The target is a YlmC/YmxH family sporulation protein from Bacillota.

Target sequence: MRICSVNELKNKEVINLCDGSRLGYVSDIEIDLDCGSVISLLVPGDARLFSFGKCELIRVLWCDIERIGDDVILVRKQLPSGELNGDNRNKR

Starting minibinder: SEEEAGRRIARPFALIMGPLGKERVEVLRRVMEALTEGLSPEEREILRRAFELALRRIREEYPGEEPSEEIRERAADLFAEEYRRLREEAQ

Co-folded model of the target and the binder:
Amino acid sequence: MRICSVNELKNKEVINLCDGSRLGYVSDIEIDLDCGSVISLLVPGDARLFSFGKCELIRVLWCDIERIGDDVILVRKQLPSGELNGDNRNKR
Amino acid sequence: SEEEAGRRIARPFALIMGPLGKERVEVLRRVMEALTEGLSPEEREILRRAFELALRRIREEYPGEEPSEEIRERAADLFAEEYRRLREEAQ
């Protein structure tokens, strides 16, 4: 059994194995209040998309996580299909 | 197992998506370290050294070049070569 505090989790950087991009650090989590399970990690989106006090959060589902290491969280987050409003973290 | 560890460690080389600058190499190193957690300290050190040597040789063989499947395959081959050499030295 591996245990990780929320504070420890927030100090880990999320890296997307699909393209090697650095998504950023965990800022929040979503929990199923009926069972206490973590549903997702929330990572702040590209700061360049921030406008007028709005910040888009990237939702990483728990099932998208491949491995939680000491310093990084490895995920496989696929790009949205066909929308072209994709999640572009390291580019405009 | 050693074979499984080798396959896991080869995955970071597939992430060579841009120039092998300091930031990209650091990302690759951090991914490799996360993928090898749980192995013995000795095995992790051998894998870490093999990884670093392979990256050094790739940067020397392909300075400033854009990533390609050839470079990714070469990096994986160099890693396997360095890993085998270091493992023989450690026995």
């Amino acid at each position: 059994m591996r245990i990780c505090s929320v504070n420890e989790l927030k100090n880990k950087e999320v890296i997307n194995l699909c393209d090697g991009s650095r998504l950023g650090y965990v800022s929040d989590i979503e929990i199923d209040l009926d069972c206490g399970s973590v549903i997702s990690l929330l990572v702040p989106g590209d700061a360049r998309l921030f406008s007028f006090g709005k910040c888009e959060l990237i939702r990483v589902l728990w099932c998208d996580i491949e491995r939680i290491g000491d310093d990084v969280i490895l995920v496989r987050k696929q790009l949205p299909s066909g929308e072209l409003n994709g999640d572009n973290r390291n580019k405009r | 197992s050693e074979e499984e560890a080798g396959r896991r460690i080869a995955r970071p080389f597939a992430l060579i998506m841009g120039p092998l600058g300091k930031e990209r190499v650091e990302v690759l190193r951090r991914v490799m370290e996360a993928l090898t957690e749980g192995l013995s300290p000795e095995e992790r050190e051998i894998l870490r050294r093999a990884f670093e040597l392979a990256l050094r040789r790739i940067r020397e063989e392909y300075p400033g070049e854009e990533p390609s499947e050839e470079i990714r395959e070469r990096a994986a081959d160099l890693f396997a070569e360095e890993y085998r050499r270091l493992r023989e030295e450690a026995q």

All structures and outcomes here come from computation, and no affinity has been measured.

## Mutant 1

Binder Arg30 forms a salt bridge with target Glu13, packs against Val72 and lies near Arg22, while binder Val31 rests on target Ile15 and Leu74. What does Arg30→Glu/Val31→Ser do?

Prediction: It comes out far behind the starting design, which remains the baseline, and no reliable pose emerges. Glutamate probably repels target Glu13, and serine offers little to a hydrophobic patch, but the two effects cannot be separated.

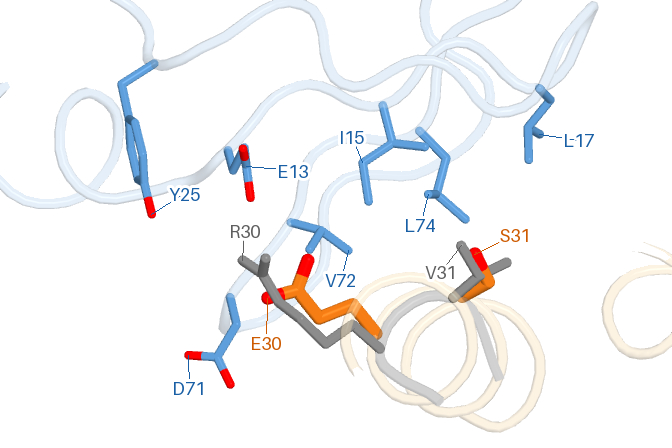
Arg30→Glu/Val31→Ser on the baseline pose near target Glu13, Ile15 and Leu74, with old side chains gray, new ones orange and target residues blue. Dashes in these pictures mark polar contacts in a single prediction; some don't hold up in repeat predictions, and the text doesn't count them.

## Mutant 2

Binder Arg11 sits near the like-charged target Arg76, and binder Val31 touches target Ile15 and Leu74. How does Arg11→His/Val31→Tyr fare?

Prediction: Predicted binding is greatly reduced, and the binder cannot be placed with confidence. Tyrosine may be too bulky for the space valine fills, though the histidine could also contribute.

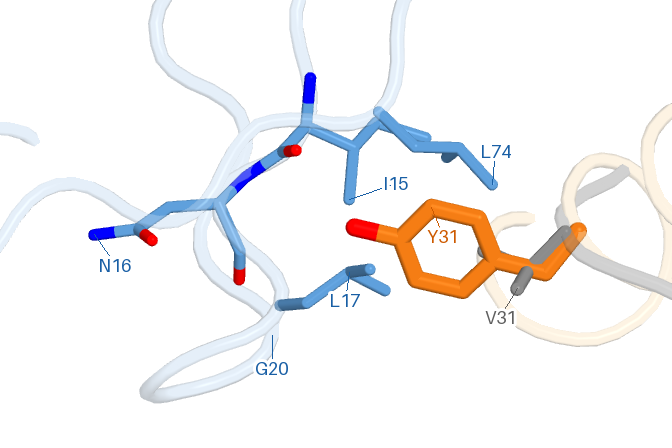
Val31→Tyr on the baseline pose, beside target Ile15, Leu17 and Leu74.

## Mutant 3

Binder Ala34, in helix 2, packs against target Leu74 and hydrogen-bonds through its backbone to target Arg67. What follows from Ala34→Asn?

Prediction: This mutation alone is predicted to impair binding severely, leaving the pose uncertain. The helix probably lies too close to the target here to accommodate a larger, polar side chain.

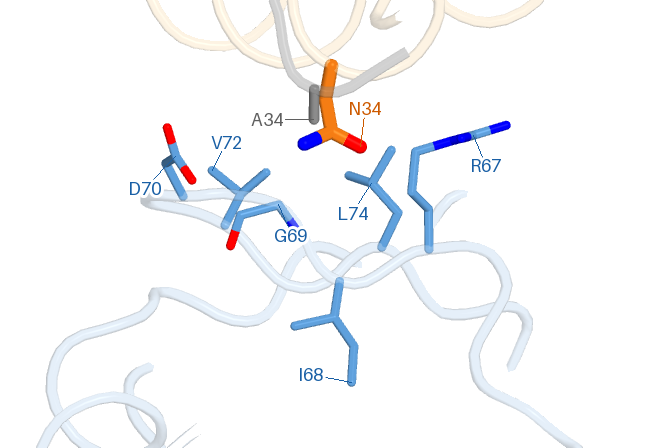
Ala34→Asn with target Arg67, Val72 and Leu74.

## Mutant 4

Binder Val27 lies against target Ile15 and Arg22, whereas binder Arg56, in helix 3, has no lasting target contact. What is the effect of Val27→Arg/Arg56→Ala?

Prediction: The mutant comes out ahead in the prediction and becomes the baseline. Arg27 keeps valine's packing and hydrogen-bonds to the backbone of target Gly20, a bond that binder Arg24 gives up. Ala56 makes no steady contact. Arginine's long stem and polar tip may suit this site despite the nearby charge of target Arg22, but neither mutation is tested alone.

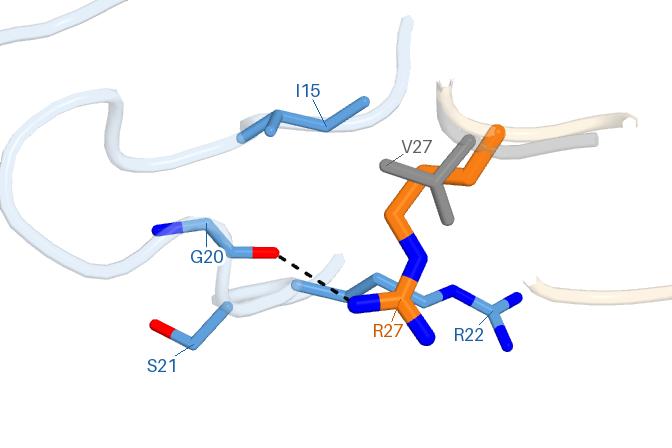
Val27→Arg beside target Ile15, Gly20 and Arg22.

## Mutant 5

Binder Arg27 now reaches the backbone of target Gly20 and packs against Ile15 and Arg22, and binder Val31 meets target Ile15 and Leu74. Where does Arg27→Thr/Val31→Leu land?

Prediction: It falls far behind the baseline, without a dependable pose. Threonine is probably too short to reach Gly20, yet the similarly sized valine is tolerated there in the starting design. Threonine's polarity or a poor fit for leucine may therefore matter too.

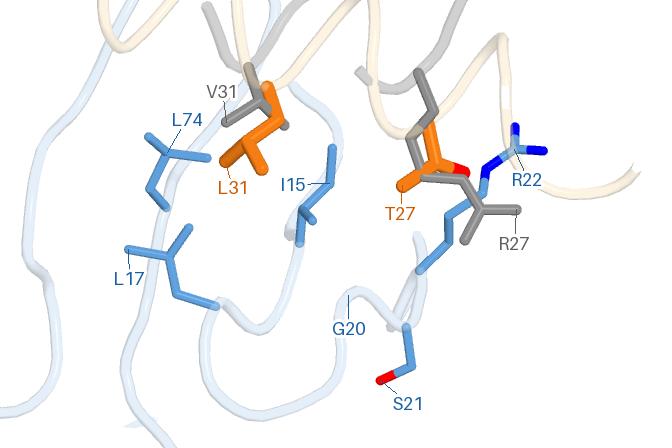
Arg27→Thr/Val31→Leu among target Ile15, Gly20, Arg22 and Leu74.

## Mutant 6

Binder Arg27 contacts target Ile15, Gly20 and Arg22. In this baseline, binder Arg30 forms salt bridges with target Glu13 and Asp71 and touches Val72. What happens with Arg27→Tyr/Arg30→Tyr?

Prediction: Modelled binding drops sharply, and no convincing complex forms. Tyrosine cannot make Arg30's salt bridges, and rigid rings may fit poorly where flexible chains lay. Either mutation could be responsible.

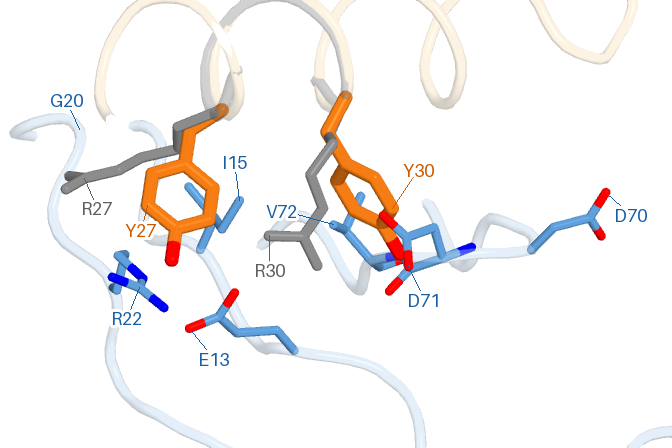
Arg27→Tyr/Arg30→Tyr on the baseline pose, near target Glu13, Gly20, Arg22 and Asp71.

## Mutant 7

Binder Arg11, close to target Arg76, now pairs with target Glu66. Binder Arg27 bonds to target Gly20 and leans on Ile15 and Arg22. How does Arg11→Ala/Arg27→Lys compare?

Prediction: The pair is predicted to impair binding heavily, and the pose is unresolved. Alanine cannot form the Glu66 salt bridge, and lysine keeps the charge at position 27 but lacks arginine's broad hydrogen-bonding tip. Both losses may count.

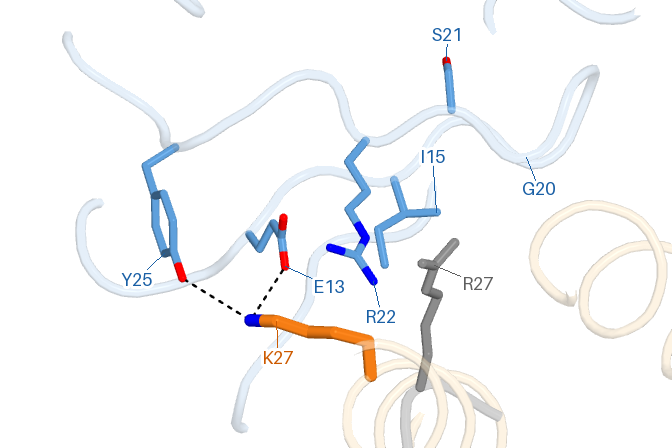
Arg27→Lys with target Ile15, Gly20 and Arg22.

## Mutant 8

Binder Arg11 lies between an opposite and a like charge, target Glu66 and Arg76. Binder Glu23 packs against target Arg22 and forms a salt bridge with it. What comes of Arg11→Glu/Glu23→Gln?

Prediction: Predicted binding is reduced, so the baseline stays. Glu11 finds a salt bridge with target Arg76 in place of the one with Glu66, while Gln23 loses steady contact. Since position 11 merely trades partners, the lost pairing with target Arg22 is the likelier cost.

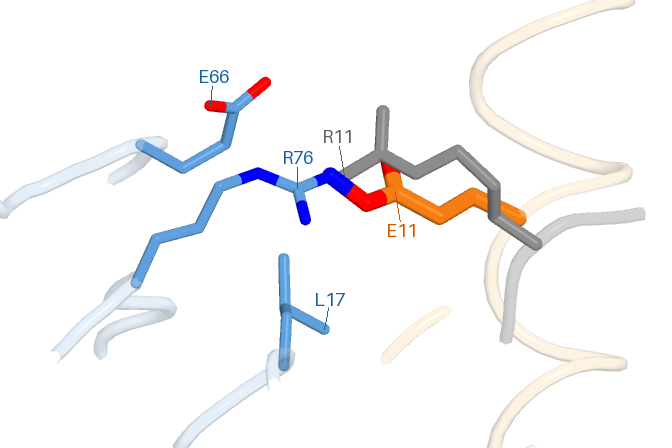
Arg11→Glu with target Leu17, Glu66 and Arg76.

## Mutant 9

Binder Arg24, in helix 2, only grazes target Gly20 in the baseline. What does Arg24→Met do?

Prediction: It comes out well behind in the prediction. Met24 has no lasting target contact, and although binder Glu37 gains a salt bridge with target Arg2, the result is much poorer. The contacts do not explain so large a loss.

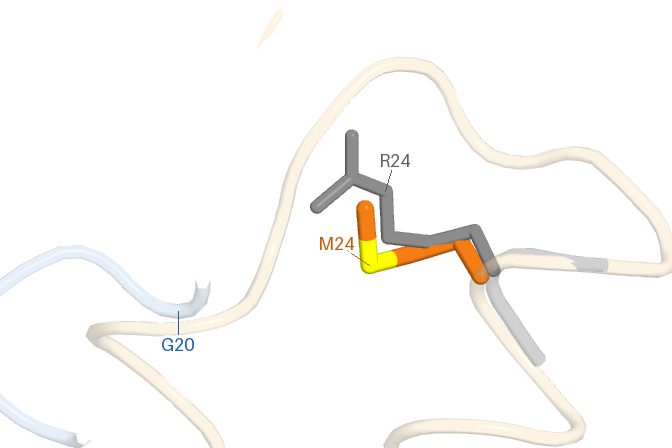
Arg24→Met near target Gly20.

## Mutant 10

In helix 1, binder Arg8 is near the like-charged target Arg67, and binder Leu15 packs against target Leu17 and Gly20. What is the result of Arg8→Gln/Leu15→Lys?

Prediction: Predicted binding is essentially unchanged, and the baseline is kept. Neither new residue holds on to the target, and binder Ala34 loses its backbone hydrogen bond. Binder Arg8, Arg11 and Arg30 all cease to crowd target arginines, so reduced repulsion may offset the lost contacts.

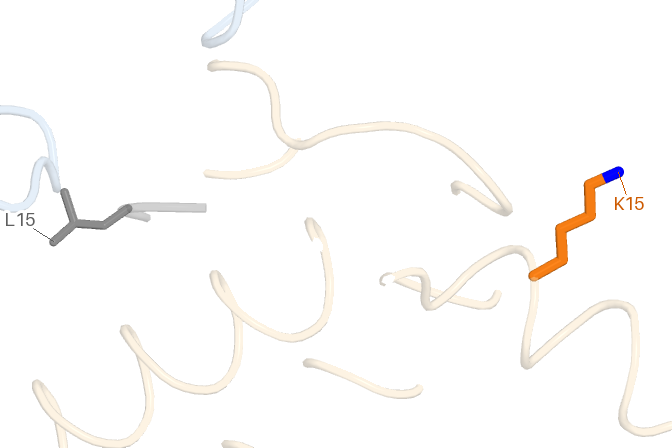
Leu15→Lys, with the baseline binder laid onto the mutant's pose and no target residue close enough to draw.

## Mutant 11

Binder Ala34 and Leu35 both rest on target Leu74, and the backbone of Ala34 bonds to target Arg67. How does Ala34→Glu/Leu35→Asp fare?

Prediction: Expected binding is far weaker, with no trustworthy pose. Burying acidic groups against a leucine is probably costly, especially near target Asp70 and Asp71. This agrees with Ala34→Asn, though it does not isolate position 35.

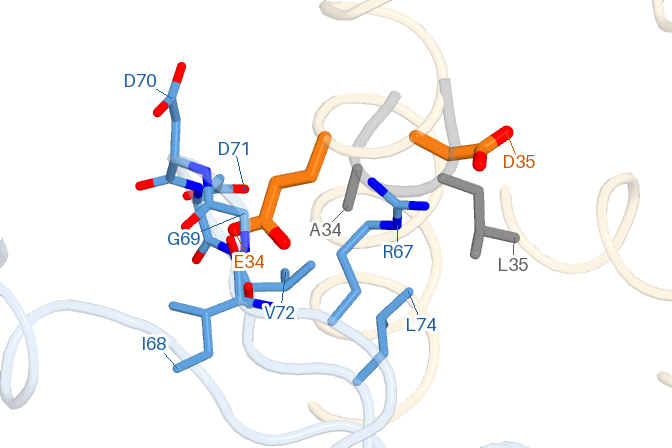
Ala34→Glu/Leu35→Asp on the baseline pose, beside target Arg67, Asp70, Asp71 and Leu74.

## Mutant 12

Binder Glu23 lies against target Arg22 in a salt bridge. What happens with Glu23→Lys?

Prediction: The charge reversal is predicted to impair binding greatly. Lys23 makes no steady target contact, probably because attraction to Arg22 has turned into repulsion. Together with the milder loss in the mutant carrying Gln23, this points to a preference for negative charge here.

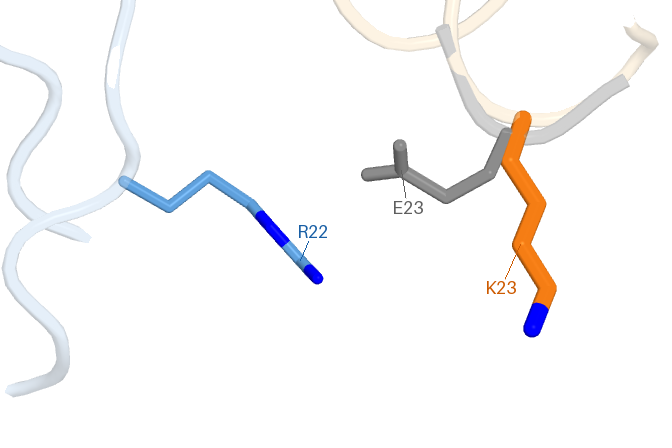
Glu23→Lys and target Arg22.

## Mutant 13

Binder Ile9 sits in helix 1 and has no persistent contact with the target. What is the effect of Ile9→Ala?

Prediction: Predicted binding is improved, and this mutant becomes the baseline. Ala9 also stays clear of the target, and binder Arg27 stops packing against target Ile15. The contacts do not account for the gain; alanine may favor the helix or alter how the binder packs internally.

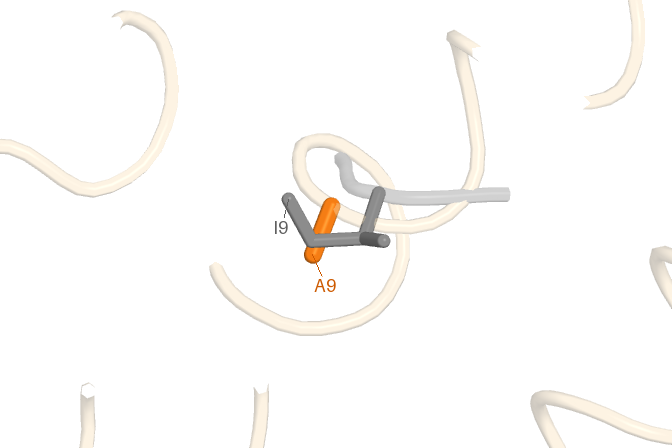
Ile9→Ala, with no target residue near enough to draw.

## Mutant 14

Binder Arg8 is near target Arg67. Binder Glu37, in the loop after helix 2, packs against target Gly69 and Asp70 and hydrogen-bonds to the Asp70 backbone despite their shared charge. Where does Arg8→Trp/Glu37→Tyr land?

Prediction: It trails the baseline by a wide margin, and its placement is uncertain. Tyrosine may fail to reproduce glutamate's fit against the target loop. Arg8 is replaced without net loss in mutant 10, but tryptophan's bulk could be a separate problem.

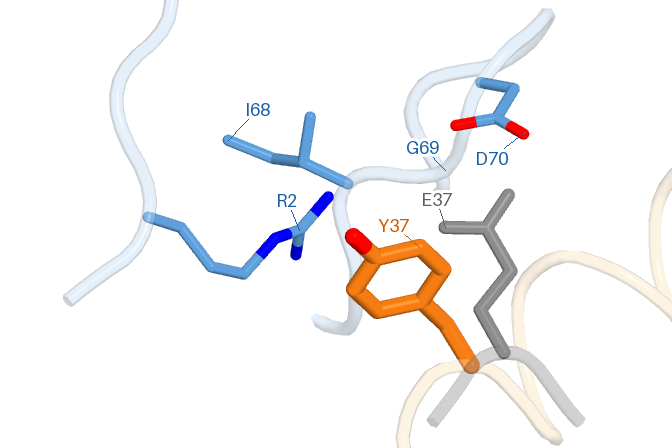
Glu37→Tyr with target Arg2, Gly69 and Asp70.

## Mutant 15

Binder Leu28 lies in helix 2, next to Arg27, without steadily touching the target. What follows from Leu28→Met?

Prediction: Computed binding is much reduced. Met28 makes no steady contact either, and binder Arg27 regains its packing against target Ile15. These contacts leave the drop unexplained, though leucine may help support the binding helix from within.

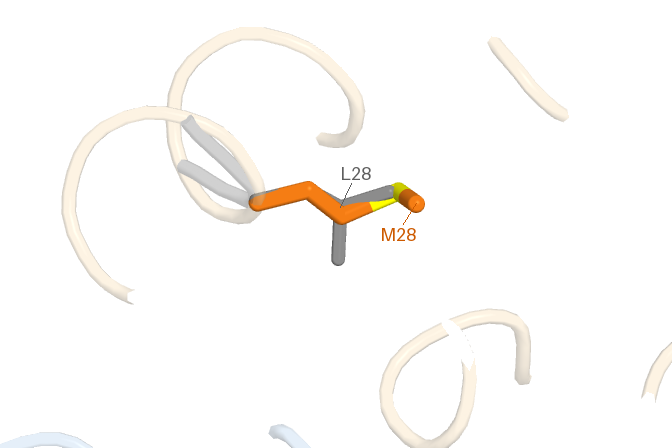
Leu28→Met, with no target residue within drawing range.

## Mutant 16

Binder Leu35 packs against target Leu74, and binder Glu37 lies along target Gly69 and Asp70, bonding to the latter's backbone. How does Leu35→Thr/Glu37→Thr compare?

Prediction: The mutant comes out far behind in the prediction and lacks a well-defined pose. Threonine is shorter than either residue, so it may both leave Leu74 less covered and miss the Asp70 backbone. The share of each mutation is unknown.

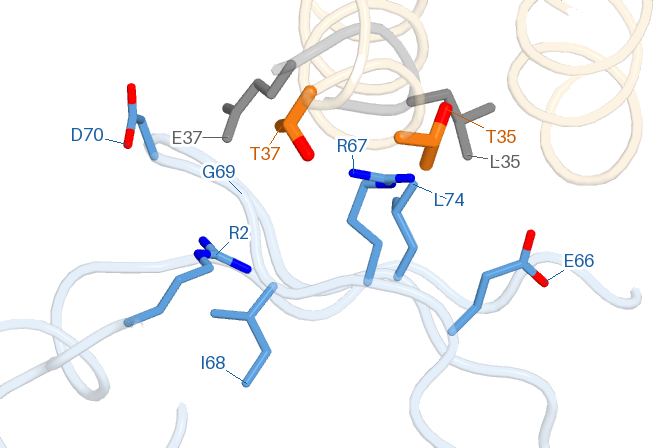
Leu35→Thr/Glu37→Thr on the baseline pose, near target Gly69, Asp70 and Leu74.

## Mutant 17

Binder Thr36 ends helix 2 and binder Leu39 lies in the following loop, neither in steady contact with the target. What does Thr36→Ile/Leu39→Tyr do?

Prediction: The pair is predicted to improve binding and is carried forward. Neither new residue makes a lasting target contact, so the effect is probably indirect. One or both may steady the loop that carries binder Glu37, which in this design also forms a salt bridge with target Arg67.

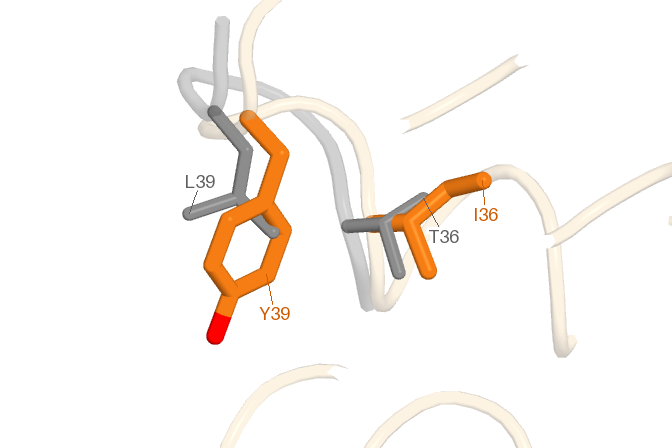
Thr36→Ile/Leu39→Tyr, with no target residue close enough to draw.

## What the target wants

The best design overall is mutant 17, carrying Ile9→Ala/Val27→Arg/Thr36→Ile/Leu39→Tyr/Arg56→Ala. It comes out far ahead of the starting design in the prediction, with a confidently modelled interface.

Final sequence: SEEEAGRRAARPFALIMGPLGKERVERLRRVMEALIEGYSPEEREILRRAFELALARIREEYPGEEPSEEIRERAADLFAEEYRRLREEAQ

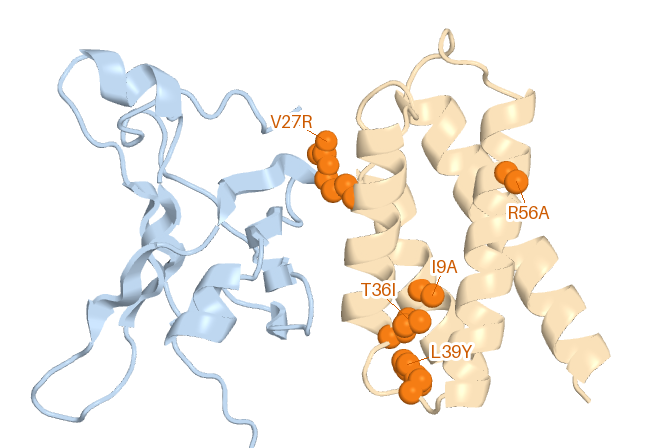
The final complex, with the target pale blue, the binder pale orange and side chains that differ from the start as orange spheres.

The predictions favor an interface built on binder helix 2, with a close-fitting hydrophobic center: Val31 against target Ile15 and Leu74, and a small Ala34 and a nonpolar Leu35 against Leu74. Every mutant that puts something larger or more polar at position 31 or 34, or something polar at 35, falls far behind, though only Ala34→Asn is tested alone.

Around that center, they favor an acid at binder position 23 for target Arg22, arginine at 27 for the target Gly20 backbone, arginine at 30 for target Glu13 and Asp71, and glutamate at 37 for target Arg67 and the Gly69–Asp70 loop. Positive charge at 23 is to be avoided, while the evidence for the other three positions comes from paired mutations. In helix 1, binder Arg11 pairs with target Glu66, whereas Arg8 and Leu15 can be replaced together with little predicted change.

Residues with little or no target contact also matter. The predictions favor Ala9 and the Ile36/Tyr39 pair in the binder, and disfavor methionine in place of its Arg24 or Leu28.